Client: My target is a DUF1858 domain-containing protein from an unclassified Hydrogenobaculum, possibly one domain of it: MNAVRISMDMTLVELFSVVPESRNLLMNYGLNKLIEEDVLDVLGDKLSVHGLFKISCVPEEEKYEVWNKIVSLTS

My starting binder is a nanobody: QVQLQESGGGLVQPGGSLRLSCAASGSISSMMFMGWYRQPPGKQREWVATILFIGMTLYADSVKGRFAISRDNAKNTVYLQMNDLKPEDTAVYYCNAVSFAGSSWGQGTQVTVSS

This is the structural model for those sequences.
């Protein structure tokens, strides 16, 4: 089985196409706000995962905890 | 909640320019994003432009190359520079600010581009 390579530099749409379950993990880390404001369609293919964490002011420890969970979905 | 107040709307001829301002009652430096929407006469509100906390700017296709969004954190103000205005840009323009805690909207400013 080939490991899927992902990084925080991927856009939200790119990540969701490779790891669909990551959508649920990111919901409480800013994604719900993009959905509530109806801007995911316009931002999702331009905003990176790193960018989402930054605009949501996610603490560094929590950022890596969530990212590690997403990475675990690829193995 | 941050209160938002738009200004700078008015009547302008096609090809003209206006600069809209959105003044916030508090700090905008921690907002996830701020943006501009517009509601043309008899139509639904539509997205125009967004500026993210990280400085990235995004535009609707209909305004790319003509409109520019910017912000001044020291003045707690977001701007929309509108150039080469067309009759179809006629609308009430609304400012919006989104934080993790919630969102705020201004009351709107009228822009009329008369042909």
């Amino acid at each position: 089985m080939n490991a899927v390579r992902i990084s925080m530099d991927m856009t939200l749409v790119e990540l969701f196409s490779v790891v669909p379950e990551s959508r649920n993990l990111l919901m409480n880390y800013g994604l719900n706000k993009l959905i509530e404001e109806d801007v995911l369609d316009v931002l999702g293919d331009k905003l990176s995962v790193h960018g989402l964490f930054k605009i949501s002011c996610v603490p560094e420890e929590e950022k890596y905890e969530v990212w590690n969970k997403i990475v675990s979905l690829t193995s | 909640q941050v209160q938002l107040q738009e200004s700078g709307g008015g009547l302008v001829q096609p090809g003209g320019s206006l600069r809209l301002s959105c003044a916030a009652s508090g700090s905008i430096s921690s907002m996830m994003f701020m943006g501009w929407y517009r509601q043309p006469p008899g139509k639904q509100r539509e997205w125009v432009a967004t500026i993210l906390f990280i400085g990235m700017t995004l535009y609707a296709d209909s305004v790319k190359g003509r409109f520019a969004i910017s912000r001044d954190n020291a003045k707690n103000t977001v701007y929309l520079q509108m150039n080469d205005l067309k009759p179809e840009d006629t609308a009430v323009y609304y400012c919006n600010a989104v934080s993790f805690a919630g969102s705020s909207w201004g009351q709107g400013t009228q822009v009329t581009v008369s042909s």

What is the site like?

Consultant: The target offers hydrophobic side chains, including Leu34, Val39, Val42, Leu43 and Ile55 on helices and Tyr29 and Leu47 on loops, alongside the charged Lys33, Glu37, Lys46 and Lys54. Numbering runs sequentially along each chain, with no antibody scheme. All structures and outcomes here are computed predictions, untested by experiment.

Client: What does Gly102Glu do in the binder's CDR3?

Consultant: It scores level with the start. Neither version settles into a reliable pose, so the added charge has no contacts to interpret. The start remains the parent, meaning the best design so far, on which each variant is built.

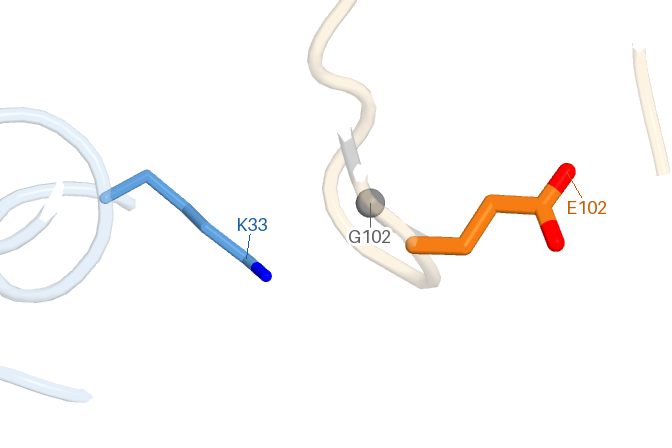
Gly102Glu near target Lys33, with the old residue gray, the new one orange and the target blue. Dashes in these pictures mark polar contacts in a single prediction; the text counts only contacts that most of the models share.

Client: And Phe100Met, in the same loop?

Consultant: That scores above the parent and is carried forward. The binder now has a credible pose, with Met100 against target Gly30 and Ser56. A flexible, nonpolar chain may fit beside these small residues more easily than a rigid ring.

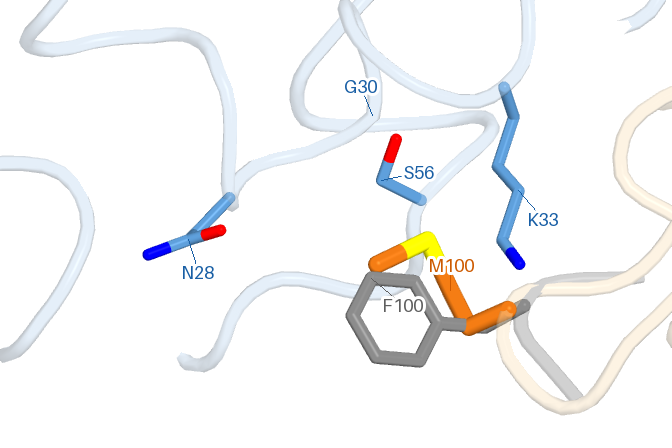
Phe100Met with target Asn28, Gly30, Lys33 and Ser56.

Client: What about Val98Pro, also in CDR3?

Consultant: It scores far below the parent. Val98 rests against target Lys33 and Glu37, whereas the proline variant has no dependable pose. Proline restricts the backbone and removes an amide hydrogen, which may distort the loop.

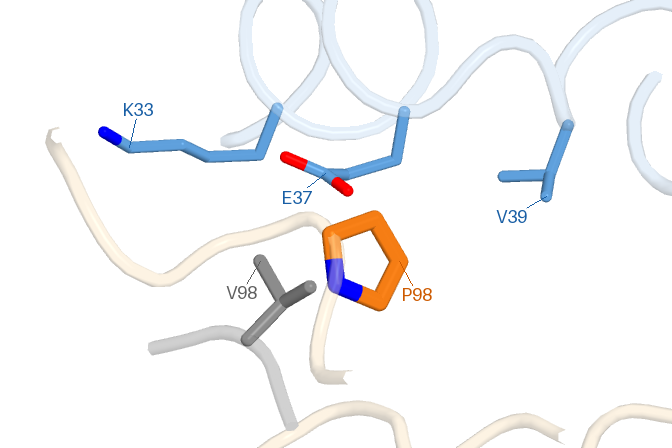
Val98Pro overlaid on the parent's pose, with target Lys33, Glu37 and Val39.

Client: In CDR2, how do Leu52Phe and Phe53Gln fare together?

Consultant: The pair scores below the parent. Leu52 touches target Leu43, Leu47 and Ile55, but Phe52 keeps only Ile55, and Gln53 loses the contact Phe53 makes with that same residue. The pose shifts: binder Trp47 gains target Leu43 and Lys46, and binder Asp61 forms a salt bridge to that lysine, while binder Met32 leaves target Gly30, Ile55 and Ser56. Neither change can be blamed alone.

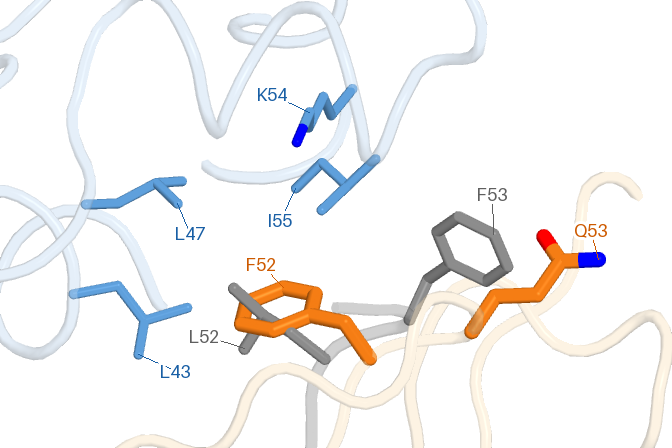
Leu52Phe and Phe53Gln with target Leu43, Leu47, Lys54 and Ile55.

Client: And Phe53Arg by itself?

Consultant: This variant scores above the parent and replaces it. Arg53 still lies against target Ile55, and adds contact with Cys57 and a hydrogen bond to the Lys54 backbone. Binder Met56 gains target Leu47, while binder Asn96 loses its hydrogen bond to target Glu37. The benefit could come from removing the aromatic ring as much as from the new contacts.

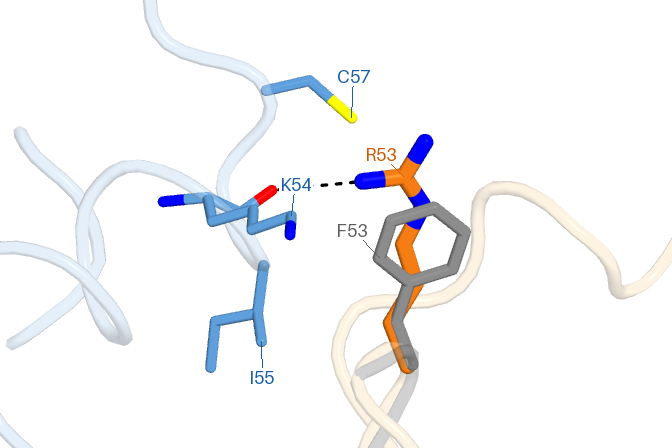
Phe53Arg with target Lys54, Ile55 and Cys57.

Client: What happens with Leu52Pro?

Consultant: It scores below the parent. Where leucine nestles against target Leu43, Leu47 and Ile55, proline only grazes Leu43 and Ile55, and binder Met100 also loses target Ser56. Proline probably lacks the reach to cover this hydrophobic patch.

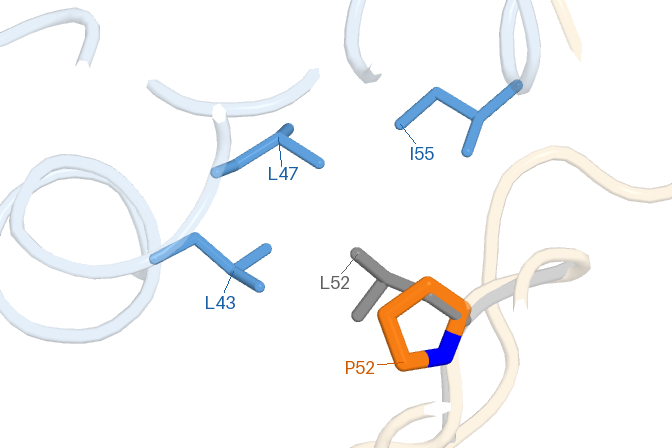
Leu52Pro with target Leu43, Leu47 and Ile55.

Client: How does Val98Leu compare?

Consultant: It scores far below the parent. Both side chains meet target Lys33 and Glu37, and the only contact lost is between binder Met56 and target Leu47, which hardly explains so large a drop. Valine's compact, beta-branched shape may matter here.

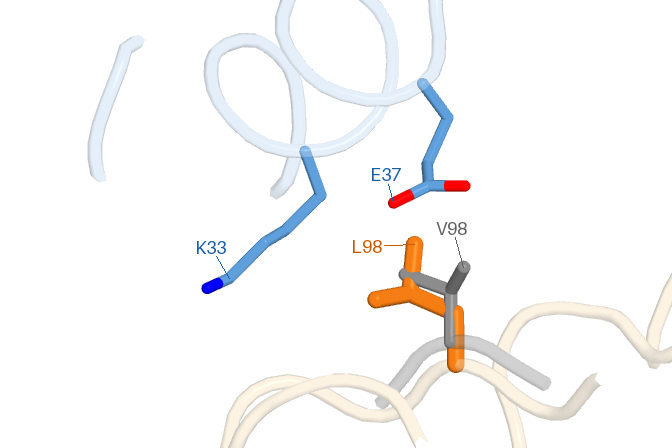
Val98Leu with target Lys33 and Glu37.

Client: What does Arg53Lys do?

Consultant: It scores about even with the parent, so arginine stays. Lysine holds on to target Ile55 but lacks the Lys54 hydrogen bond and the Cys57 contact, and binder Met56 parts from target Leu47. Those extra contacts appear to count for little in this setting.

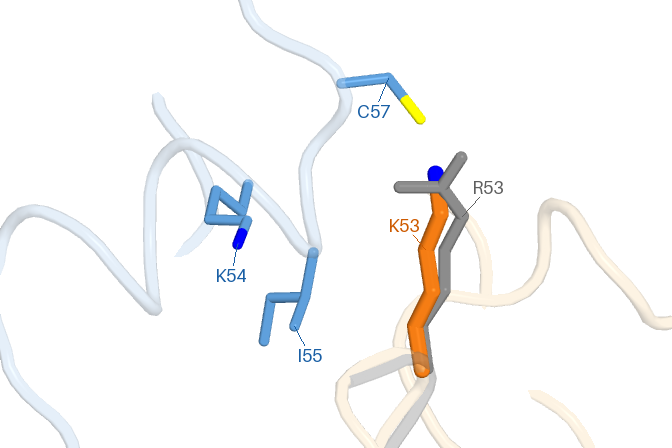
Arg53Lys with target Lys54, Ile55 and Cys57.

Client: And Arg53Leu, which removes the charge?

Consultant: The variant scores on a par with the parent, which is kept. Of arginine's partners, leucine too retains only target Ile55. Positive charge therefore seems optional, and an aliphatic stretch lying against that isoleucine may be enough.

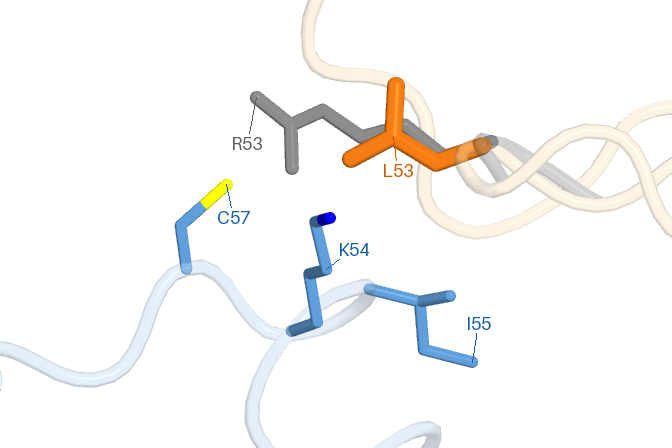
Arg53Leu with target Lys54, Ile55 and Cys57.

Client: What if Phe33Leu in CDR1 comes with Leu52Gly?

Consultant: Together they score far below the parent, with no trustworthy pose. In the parent, binder Phe33 covers target Lys33, Leu34, Glu37 and Val39, and binder Leu52 covers target Leu43, Leu47 and Ile55. Shrinking both presumably removes too much hydrophobic surface, though their shares cannot be separated.

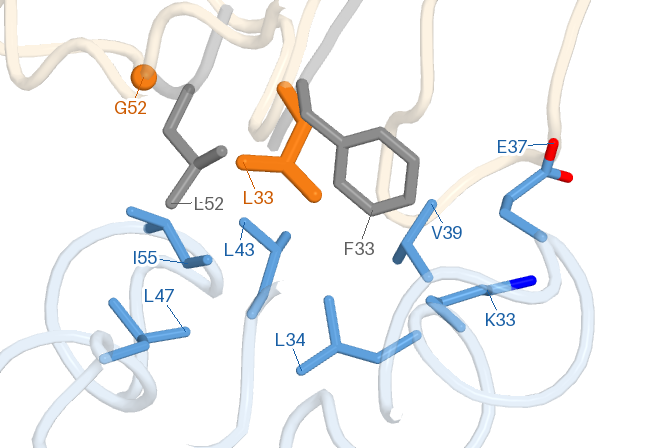
Phe33Leu and Leu52Gly with target Lys33, Leu34, Glu37, Val39, Leu43, Leu47 and Ile55.

Client: How about Ser99Asp in CDR3?

Consultant: It scores much the same as the parent and is not adopted. Serine and aspartate alike only brush target Lys33, and no salt bridge appears. An opposite charge nearby does not ensure a useful pairing.

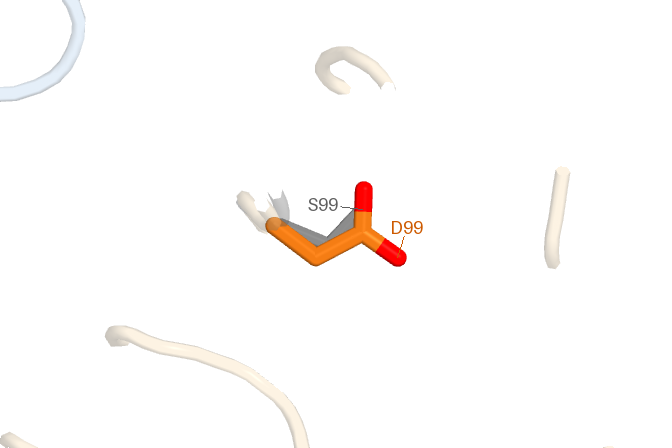
Ser99Asp, with no target residue near enough to be drawn.

Client: And its neighbour, Met100Gln?

Consultant: That one scores below the parent. Methionine lies against target Tyr29, Gly30 and Ser56, and glutamine trades this packing for a hydrogen bond to the Ser56 backbone. The two are similar in length, which suggests that nonpolar contact is worth more here than the polar bond.

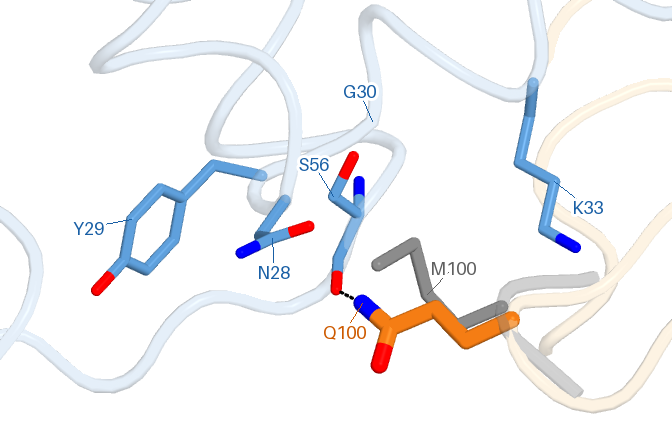
Met100Gln with target Asn28, Tyr29, Gly30, Lys33 and Ser56.

Client: In CDR1, what does Met32Leu do?

Consultant: It scores below the parent. Met32 spans target Gly30, Lys33, Ile55 and Ser56, while leucine reaches only Lys33 and Ile55. Binder Arg53 also loses its hydrogen bond to target Lys54, and binder Met100 loses target Gly30. A shorter, branched chain seems less able to bridge these two stretches of the target.

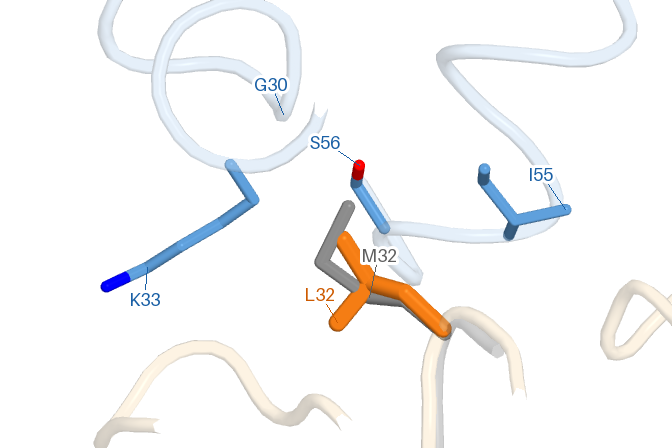
Met32Leu with target Gly30, Lys33, Ile55 and Ser56.

Client: What about Met31Phe in CDR1 with Leu58Val in CDR2?

Consultant: This pair scores above the parent, and both changes are carried forward. Position 31 has no lasting target contact before or after. Val58 keeps leucine's contacts with target Leu43 and Lys46 but drops Val42, and binder Met100 loses target Ser56. The contacts do not explain the gain, and neither change can take the credit alone.

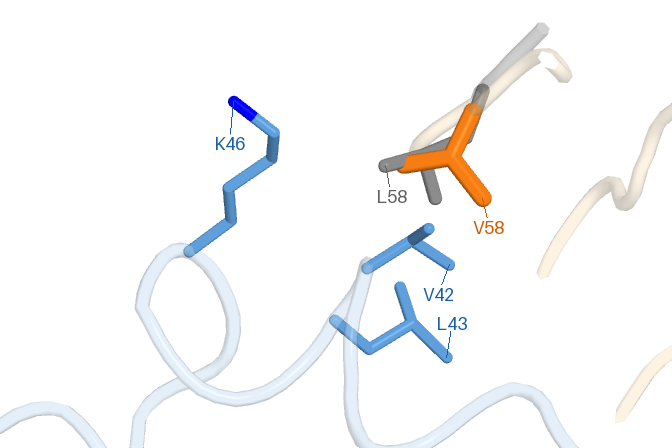
Leu58Val with target Val42, Leu43 and Lys46.

Client: How do Val98Arg and Ser99Glu do in CDR3?

Consultant: They score far below the new parent. Arg98 keeps valine's contacts and forms salt bridges with target Glu36 and Glu37, but sits near the positive target Lys33, which Glu99 no longer brushes. Binder Ser103 gains a hydrogen bond to target Glu37, binder Met100 swaps target Tyr29 and Gly30 for Ser56, and binder Arg53 loses target Cys57. Repulsion and disturbed packing may outweigh the new polar bonds.

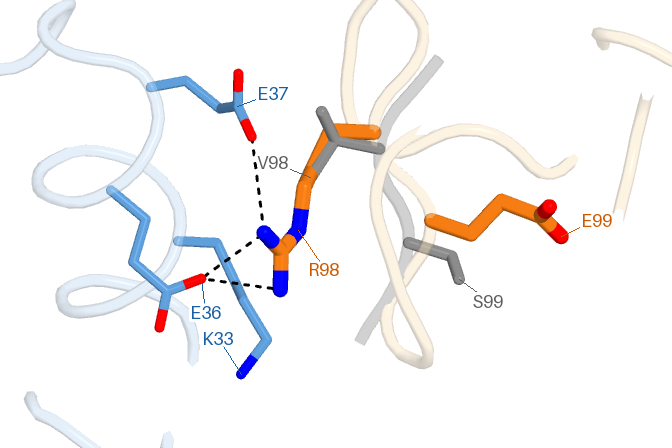
Val98Arg and Ser99Glu with target Lys33, Glu36 and Glu37.

Client: And Met56Val in CDR2?

Consultant: The variant scores below the parent. Binder Met56 reaches target Lys46 and Leu47, whereas valine makes no consistent contact, probably because it is too short. Binder Arg53 also comes away from target Cys57.

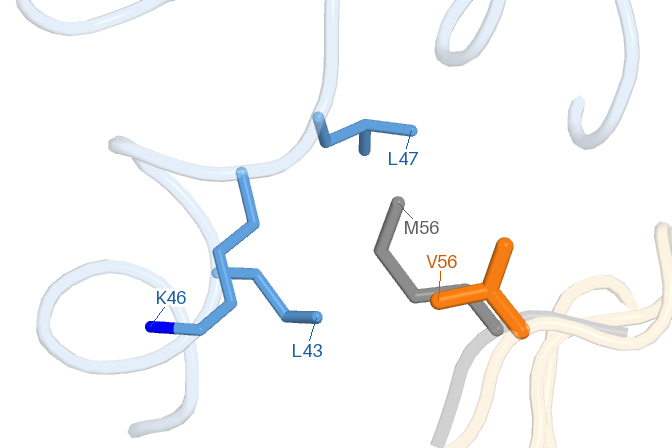
Met56Val with target Leu43, Lys46 and Leu47.

Client: What does Leu52Tyr do?

Consultant: It scores far below the parent. Tyrosine meets target Leu43, Leu47 and Ile55 just as leucine does, but binder Phe33 loses target Lys33 and Glu37, and binder Tyr37 loses its hydrogen bond to the target's Glu37 backbone. In exchange, binder Trp47 touches target Leu43, and binder Arg53 and Ser103 form hydrogen bonds to the target's Ile55 backbone and Glu37, respectively. The bulky ring may fit only at the expense of neighbouring packing.

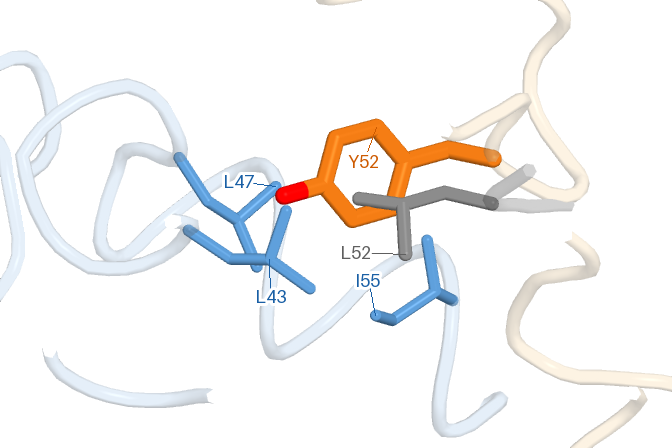
Leu52Tyr with target Leu43, Leu47 and Ile55.

Client: And Asn96Tyr with Met100His, both in CDR3?

Consultant: The combination scores far below the parent. Either residue at 96 only skims target Glu37. His100 gives up methionine's contacts with target Tyr29 and Gly30, instead leaning on Ser56 and hydrogen bonding to its backbone. That resembles the glutamine variant, although Tyr96 may contribute to the drop.

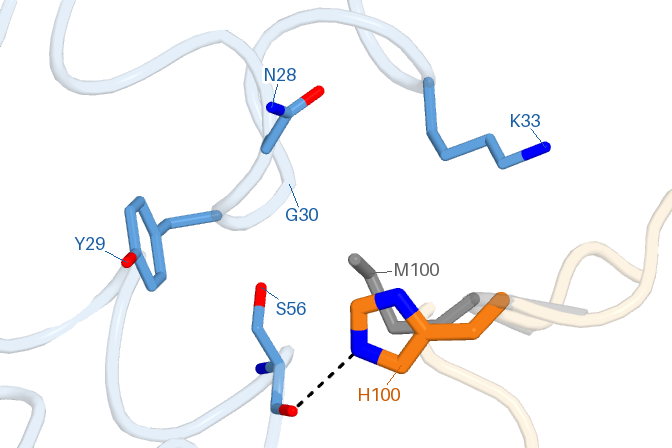
Met100His with target Asn28, Tyr29, Gly30, Lys33 and Ser56.

Client: How does Met32Ile fare?

Consultant: It scores far below the parent. Like leucine, isoleucine keeps target Lys33 and Ile55 but misses Gly30 and Ser56, and here binder Met100 loses target Tyr29. Both replacements suggest that this position needs methionine's unbranched reach as well as its hydrophobicity.

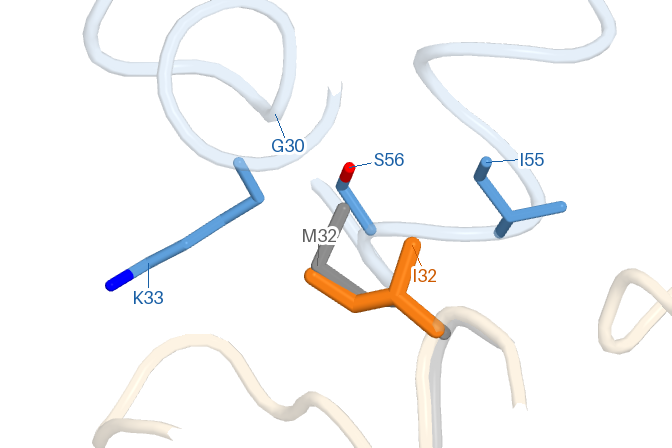
Met32Ile with target Gly30, Lys33, Ile55 and Ser56.

Client: Which design is best overall?

Consultant: The one carrying Met31Phe, Phe53Arg, Leu58Val and Phe100Met. It scores far above the start, with moderate confidence in its predicted interface. Its sequence is: QVQLQESGGGLVQPGGSLRLSCAASGSISSFMFMGWYRQPPGKQREWVATILRIGMTVYADSVKGRFAISRDNAKNTVYLQMNDLKPEDTAVYYCNAVSMAGSSWGQGTQVTVSS

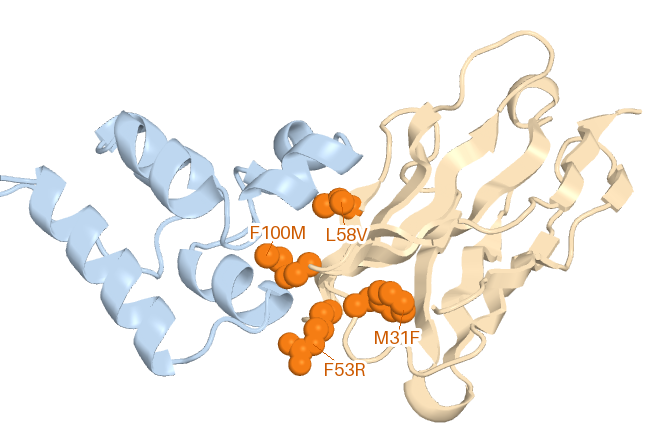
The whole final complex, with the target pale blue, the binder pale orange and side chains that differ from the start as orange spheres.

Client: So what does this target want from a binder?

Consultant: The predictions favor closely fitted, mostly nonpolar side chains. Methionines suit binder positions 32, 56 and 100, reaching target Gly30 and Ser56, Lys46 and Leu47, and Tyr29 and Gly30, respectively. Leucine at 52 suits the target's Leu43, Leu47 and Ile55 patch, and compact valine at 98 suits its Lys33 and Glu37. Position 53 accepts arginine, lysine or leucine against target Ile55. Binder Phe33, Ile54 and Val58, with framework Tyr37 and Trp47, complete the modelled interface, though no variant tests them individually.

The predictions disfavor proline at 52 or 98, aromatic rings at 52, larger residues at 98, shorter branched chains at 32 or 56, and polar replacements at 100. They also advise against giving up packing for a new hydrogen bond or salt bridge.